Mutating a minibinder against a Lactiplantibacillus plantarum prophage protein

Target sequence: MIKVYRKTATIKAEQFYGSDEMVKKYRVRKDTEYMLSDDPLEYQTVPYQIETLEGWANINVGDWIATGINDEHWPIKNDVFKKTYAELPVISEKLDSYIQLYKRNNYGITDMLYDLTDEVCPDTNLTKDDIARAWLDGYQVEGHK

Starting binder sequence: GREERLRARLEREADELLRDNGGDPEAAIEIVDRFLEANEDNAEEEYNRYQYGFMAMLREVLRARAQ

Modelled complex:
């Protein structure tokens, strides 16, 4: 029987621009067949490969490098990444403190949302749905990272 | 000849990069610009020179398509 699942872990992701820093960080490999060619322009378009759990995969400039919870890597095309992933919301330190206070004291999400006021949530760009998603799925704190 | 193969390769890579970016030439150009900026300091190394030069030509192809 087919059942529907949602991933519970988040990923980290960084768009690959071919810098030496990124090549070293992700142990990206350059295509060495280019170096042996009599016509190097024929091979020169995408020289990069990244190791994945399934072996070496081509990675193009503009692809995203995803990093999983076990530090495994894989490439994702830019348009696919933008259609299938969303950045976790960035919230203020004040809202973070409020959420953590309620979590540490074992209050539920309904109590947290019910008690929410403009004084404790200066994040005027966030809807209550956004704050609920932050509570349930996680968030990033403004100024951190 | 070689020049014709280079042009065909550039057009193919431009098609692929546009496809990967929703057909938006400006988004594709930004990706190429970021590569060129990230690699300008090592552009004169033999291997990097060809790669850097190819990407610079690709940017011009994409700019022409954006017009």
């Amino acid at each position: 029987m087919i059942k529907v699942y949602r991933k519970t872990a988040t990923i980290k992701a960084e768009q690959f621009y071919g810098s030496d820093e990124m090549v070293k960080k992700y142990r990206v490999r350059k295509d060495t067949e280019y170096m042996l060619s009599d016509d190097p322009l024929e091979y020169q378009t995408v020289p990069y490969q990244i190791e994945t759990l399934e072996g070496w995969a081509n990675i193009n400039v503009g692809d995203w490098i995803a990093t999983g919870i076990n530090d495994e890597h894989w490439p994702i095309k830019n348009d696919v990444f933008k259609k299938t992933y969303a950045e976790l919301p960035v919230i203020s330190e004040k809202l973070d403190s409020y959420i953590q206070l309620y979590k540490r004291n074992n209050y539920g999400i309904t109590d947290m949302l019910y008690d929410l006021t403009d004084e404790v949530c200066p994040d005027t760009n966030l809807t209550k749905d956004d704050i609920a998603r932050a509570w349930l799925d996680g968030y990033q704190v403004e100024g951190h990272k | 000849g070689r020049e014709e193969r280079l042009r065909a390769r550039l057009e193919r890579e431009a098609d692929e990069l546009l496809r990967d970016n929703g057909g938006d030439p400006e988004a594709a150009i930004e990706i190429v610009d970021r590569f060129l900026e990230a690699n300008e300091d090592n552009a004169e190394e033999e291997y990097n020179r060809y790669q850097y030069g190819f990407m610079a030509m690709l940017r011009e192809v994409l700019r022409a398509r954006a017009q």

The 67-residue binder laid three helices against a loop-rich face of the prophage protein. Helix 1 reached target D39, L41 and T45 at one end and target K77 to D79 at the other. Helix 2 lay over target Y17 to S19, V61 and G62, the following loop met target D20, K30 and M35, and helix 3 faced target P40, Q44, Y48 and V61.

All structures were computed, and each mutation's effect was judged from those predictions rather than measured. Every step was compared with the baseline, the best design up to that point. Residues belong to the binder unless labelled as the target's.

Step 1. Carrying R34S+R49M, the binder was predicted to bind far worse than the baseline. R34 in helix 2 had rested against target Y17, while R49 in helix 3 had no stable partner. Serine offers an aromatic ring little surface, but the variant could not be placed reliably on the target, so the cause remained open. The pair was dropped.

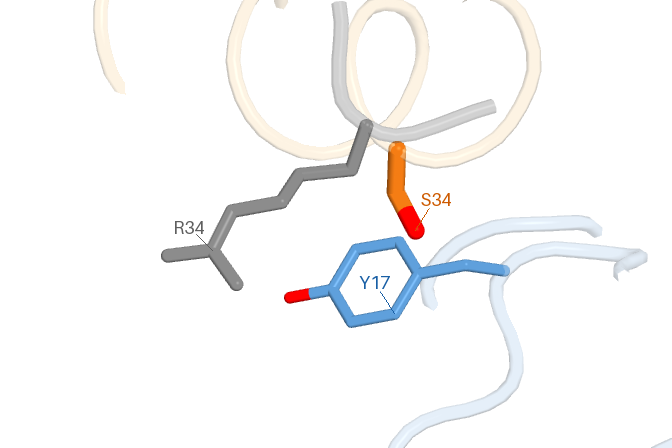
R34S near target Y17, overlaid on the baseline pose, with the old side chain gray, the new one orange and target residues blue. Each close-up shows one of several predicted models, with close polar atoms joined by dashes; the text counts only contacts that most of the models share.

Step 2. It seemed from the model that the R9M+D20E variant bound much less strongly than the baseline. In helix 1, R9 had touched target T45, and D20 had formed a salt bridge with target K77 while lying near the like charge of target D63. Methionine removed a charge and glutamate extended one. With no dependable binding position, the two effects could not be separated, and neither mutation was kept.

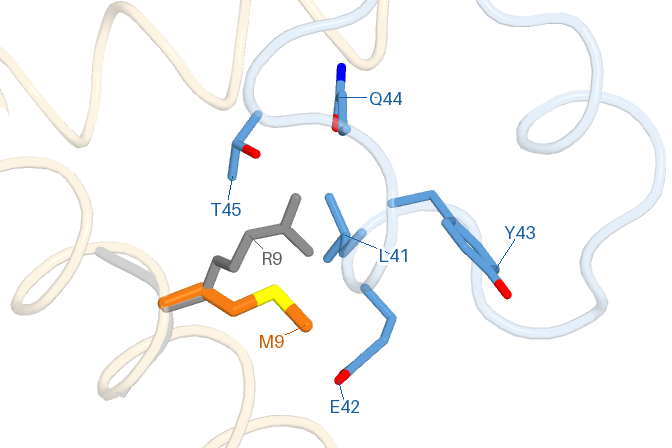
R9M beside target L41 to T45, overlaid on the baseline pose.

Step 3. R5W+F54W appeared to impair predicted binding and was discarded. R5 in helix 1 gave up its salt bridge with target D39 for a tryptophan that only grazed target T45. W54 in helix 3 kept the contact with target Q44 and added T45. Hydrogen bonds formed from R9 and R34, but N48 lost its bond to target K30 and Q51 its packing against target Y48. The added bulk apparently did not repay these losses.

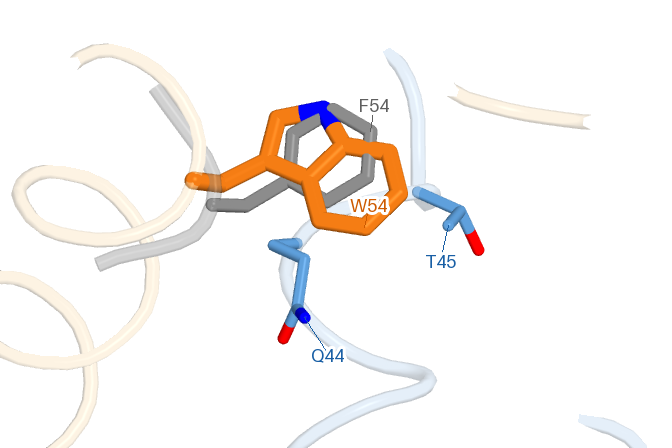
F54W with target Q44 and T45.

Step 4. With N48W+F54Y, the binder was expected to bind worse, so the baseline stayed. Loop residue N48 had hydrogen-bonded to target K30. Tryptophan instead leaned on target Y48, against which Q51 no longer packed. Y54 touched target Q44 and T45. The large ring at 48 may have cost a polar contact and disturbed its neighbour.

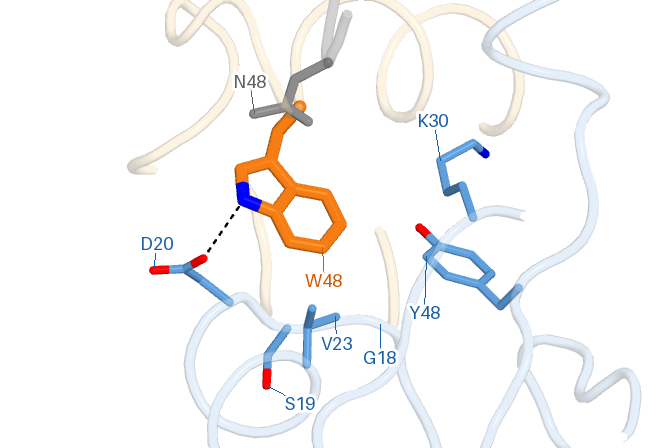
N48W among target G18 to D20, V23, K30 and Y48.

Step 5. The R9M+R34K variant seemed, by prediction, to bind far less strongly and was set aside. The arginines had lain against target T45 and Y17 respectively. Lysine keeps the charge but lacks the flat guanidinium group that can stack on a ring. No reliable complex emerged to show whether that, or the methionine, mattered.

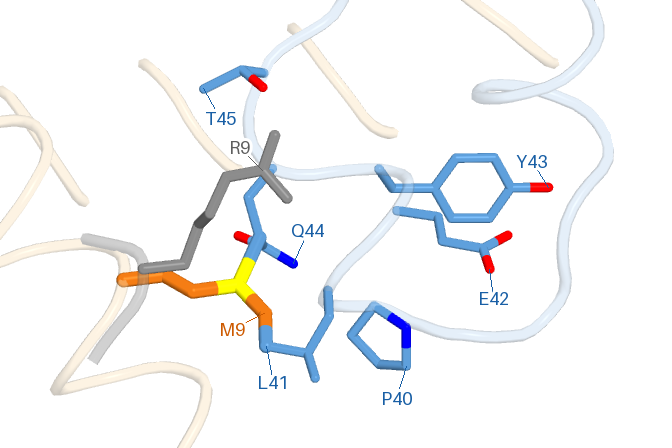
R9M alongside target P40 to T45.

Step 6. R5N+Q51I appeared to weaken modelled binding and was not retained. Asparagine, short and neutral, found no lasting partner where R5 had paired with target D39. Q51 in helix 3 had both packed against and hydrogen-bonded to target Y48. Isoleucine, which has no polar side-chain group, touched target Y34 and P47 instead. Either lost interaction could have contributed.

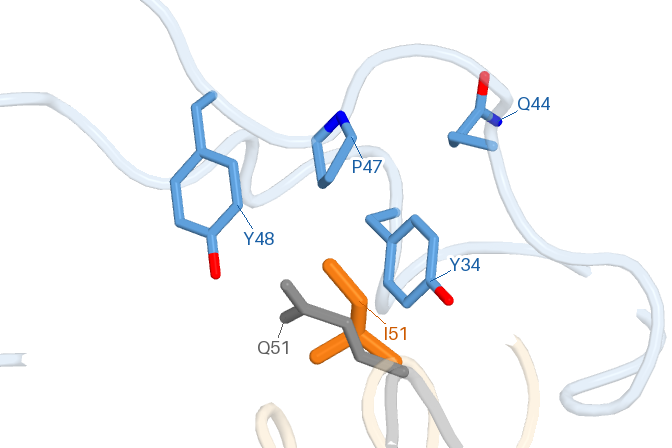
Q51I with target Y34, Q44, P47 and Y48.

Step 7. Carrying R49Y+F54Y, the binder was predicted to bind like the baseline, which remained in place. Position 49 still had no consistent target contact. Y54 again reached target Q44 and T45, and Y50 gained contact with target Y43. Since F54Y was tolerated here, N48W became the likelier cause of the decline in step 4.

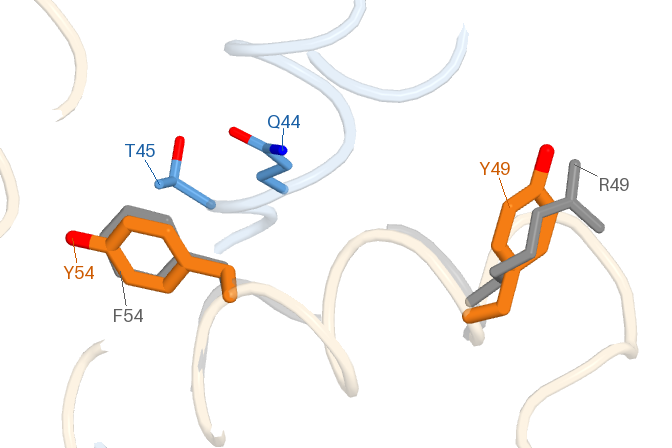
F54Y and R49Y, with target Q44 and T45.

Step 8. The R9L+F35L variant seemed to bind much less strongly in the model and was rejected. R9 had contacted target T45, and F35 in helix 2 had covered target V61. Leucine is hydrophobic but smaller than phenylalanine and might cover the valine less well, though the variant had no trustworthy binding position in which to check this.

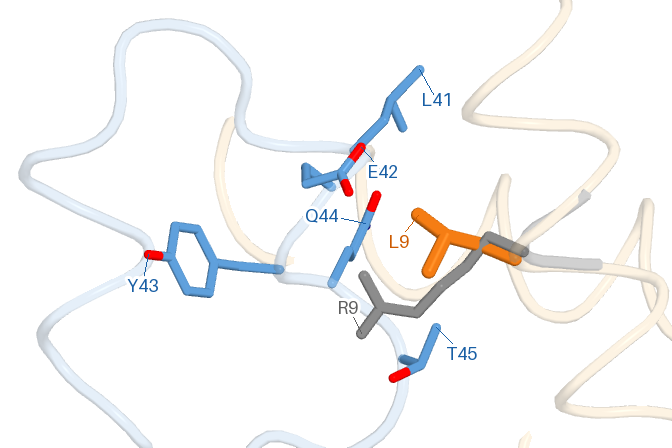
R9L beside target L41 to T45, overlaid on the baseline pose.

Step 9. D20T+Y50F appeared to improve predicted binding and became the baseline. Threonine gave up the salt bridge with target K77 but removed the negative charge near target D63. It kept the backbone hydrogen bond with target D79, packed against that residue and bonded through its backbone to target N78, while R19 gained a salt bridge with target D79. In helix 3, Y50 had contacted target P40 and Q44, whereas F50 settled against target Y34, P40 and L41. Relief of repulsion and a better hydrophobic fit were both plausible reasons. They came despite R9 leaving target T45 and Q51 losing its hydrogen bond to target Y48.

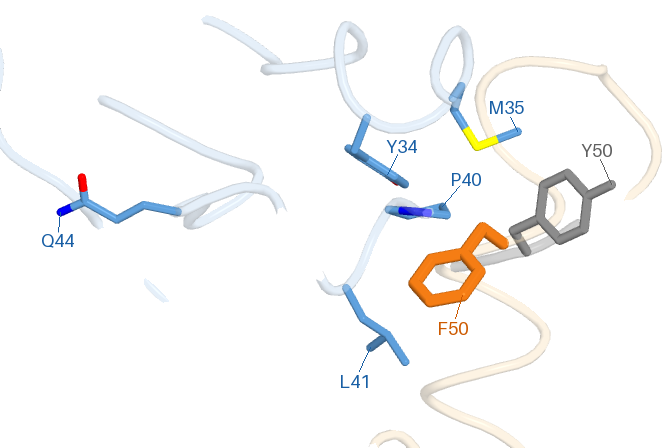
Y50F among target Y34, M35, P40, L41 and Q44.

Step 10. With I31Y+F50V, the binder was expected to bind far worse than the new baseline, and both mutations were dropped. I31 in helix 2 had fitted against target Y17, V61 and G62, where tyrosine may have been too large. Valine may have been too short for the patch F50 had covered. Both remained guesses, since the model could not settle the variant on the target.

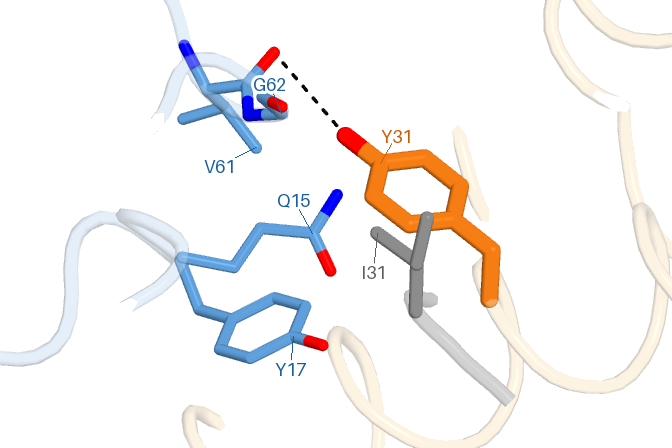
I31Y with target Q15, Y17, V61 and G62.

Step 11. It seemed that the R2Y+N21S variant bound more strongly in the prediction, and it was carried forward. At the start of helix 1, R2 had formed a salt bridge with target D39 and a hydrogen bond to the backbone of target D38. Y2 rested on target L41 instead. S21 only brushed target N78, to which N21 had hydrogen-bonded, while Q51 regained its bond to target Y48. Covering the leucine or restoring that bond may have helped, but neither mutation could be credited alone.

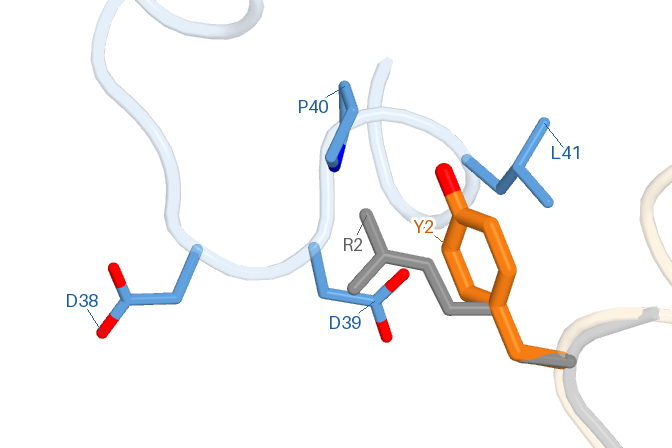
R2Y beside target D38 to L41.

Step 12. F35L+Q51N appeared to impair computed binding severely and was discarded. F35 had covered target V61, and Q51 had lain against target P47 and Y48, hydrogen-bonding to the latter. Asparagine keeps the amide but shortens its reach. As in step 8, a variant containing F35L had no reliable placement, which cast suspicion on that mutation without isolating it.

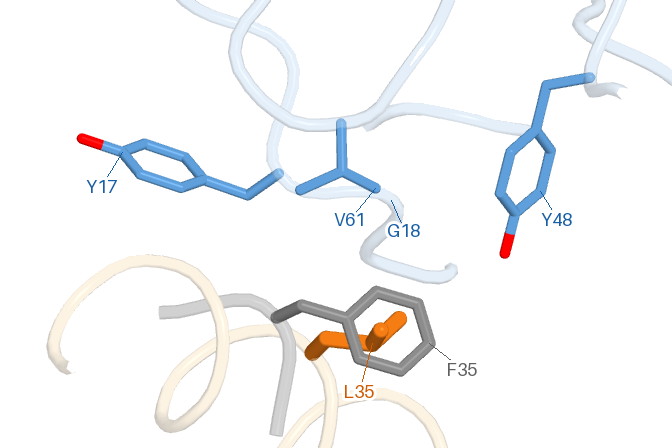
F35L with target Y17, G18, Y48 and V61.

Step 13. Carrying R34A+N42Y, the binder was predicted to bind far worse, and the baseline was unchanged. A34 still touched target Y17. In the loop, N42 had hydrogen-bonded to target D20, whereas tyrosine merely packed against it. Putting a ring against a carboxylate in place of a hydrogen bond was a plausible cost, which a new bond from R9 to target T45 did not offset.

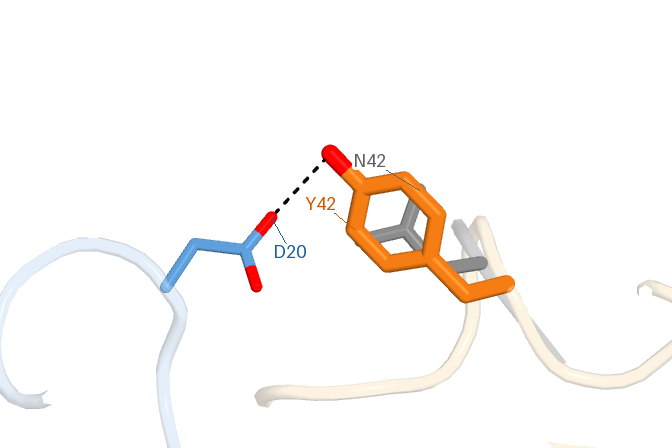
N42Y with target D20.

Step 14. The L6Q+Q51A variant seemed to bind much less strongly in the model and was not kept. Q6 in helix 1 still touched target L41, but brought a polar group to that hydrophobic side chain. A51 lost the contacts with target P47 and Y48. Y47 also came away from target T32 and F50 from target Y34, suggesting a wider loosening around helix 3.

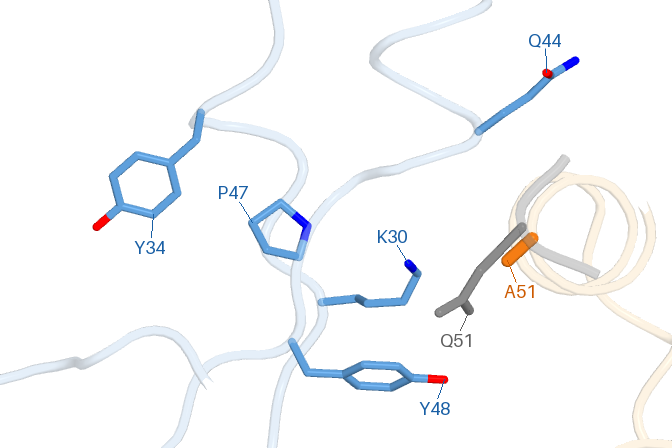
Q51A with target K30, Y34, Q44, P47 and Y48.

Step 15. Y2R+R9L appeared to leave predicted binding about the same, so the baseline stayed. R2 recovered its salt bridge with target D39 and still touched target L41, while R5 lost its own bridge to that aspartate. R9 had hydrogen-bonded to the backbone of target L41 and Y43, and L9 instead packed against target Q44 and T45. Y47 traded target T32 and M35 for a bond to the backbone of target D38. Arginine at 9 was thus dispensable in this setting, perhaps because R2 compensated.

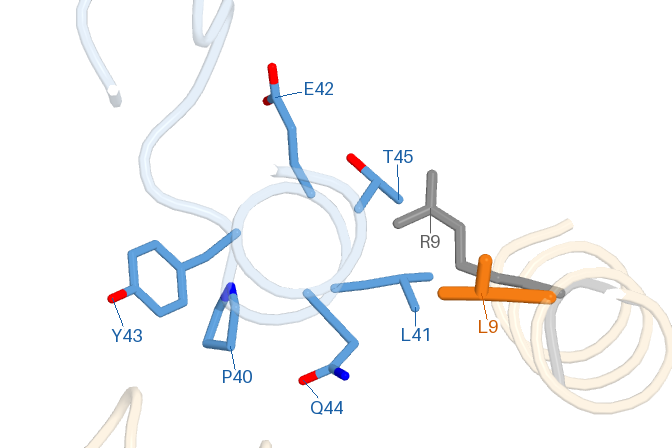
R9L alongside target P40 to T45.

Step 16. With R34N+F50L, the binder was expected to bind like the baseline, and the pair was not adopted. N34 maintained contact with target Y17, so that contact did not need a positive charge. L50 moved from target Y34 and P40 to target Y43 and Q44. New hydrogen bonds from Y2 to target Q44 and from R9 to target T45 may have balanced the lost packing.

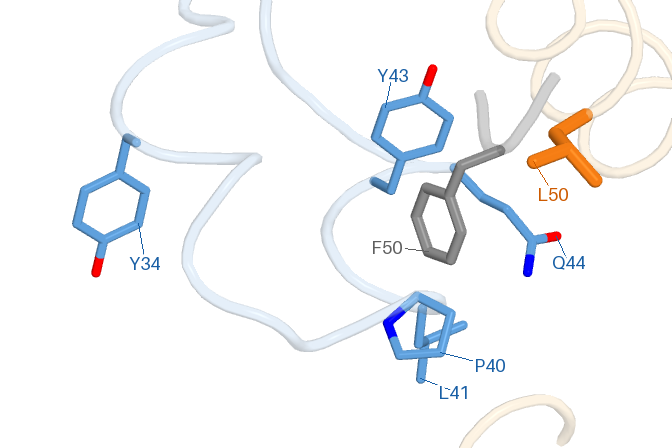
F50L among target Y34, P40, L41, Y43 and Q44.

The best design overall came from step 11 and carried R2Y+D20T+N21S+Y50F. It was predicted to bind far better than the starting binder, with a confidently modelled interface.

Final binder sequence: GYEERLRARLEREADELLRTSGGDPEAAIEIVDRFLEANEDNAEEEYNRFQYGFMAMLREVLRARAQ

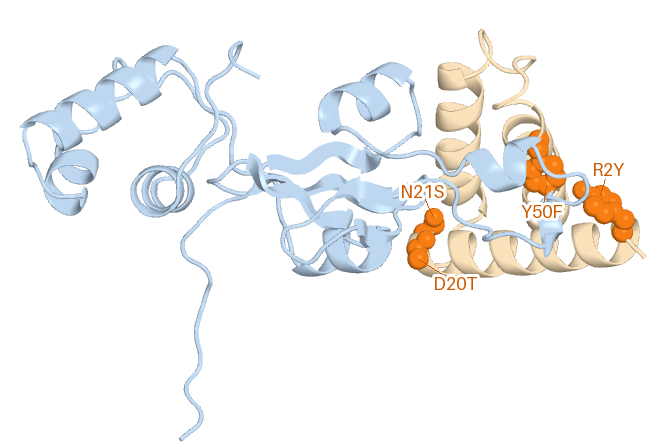
The final complex, with the target pale blue, the binder pale orange and the side chains that differ from the start as orange spheres.

For this target, the predictions favored hydrophobic cover at two patches: I31 and F35 over target V61, supported by M55, and L6 and F50 along target Y34, P40 and L41. Position 50 also accepted leucine, and position 2 could reach target L41 with tyrosine or arginine. Around these patches, they favored polar residues matched to their partners: Q51 for target Y48, N48 for target K30, N42 for target D20, and an arginine at 5 or 2 for target D39. Near target D63 and D79, the preferred design had a neutral threonine at 20 beside R19.

The predictions argued against shrinking F35, replacing Q51, putting large rings at 5, 31, 42 or 48, or combining a polar residue at 6 with other losses. Positions 9 and 34 depended on context, while 49 and 54 tolerated tyrosine without gain. Because every mutation was tried in a pair, these preferences remained inferences about the individual positions.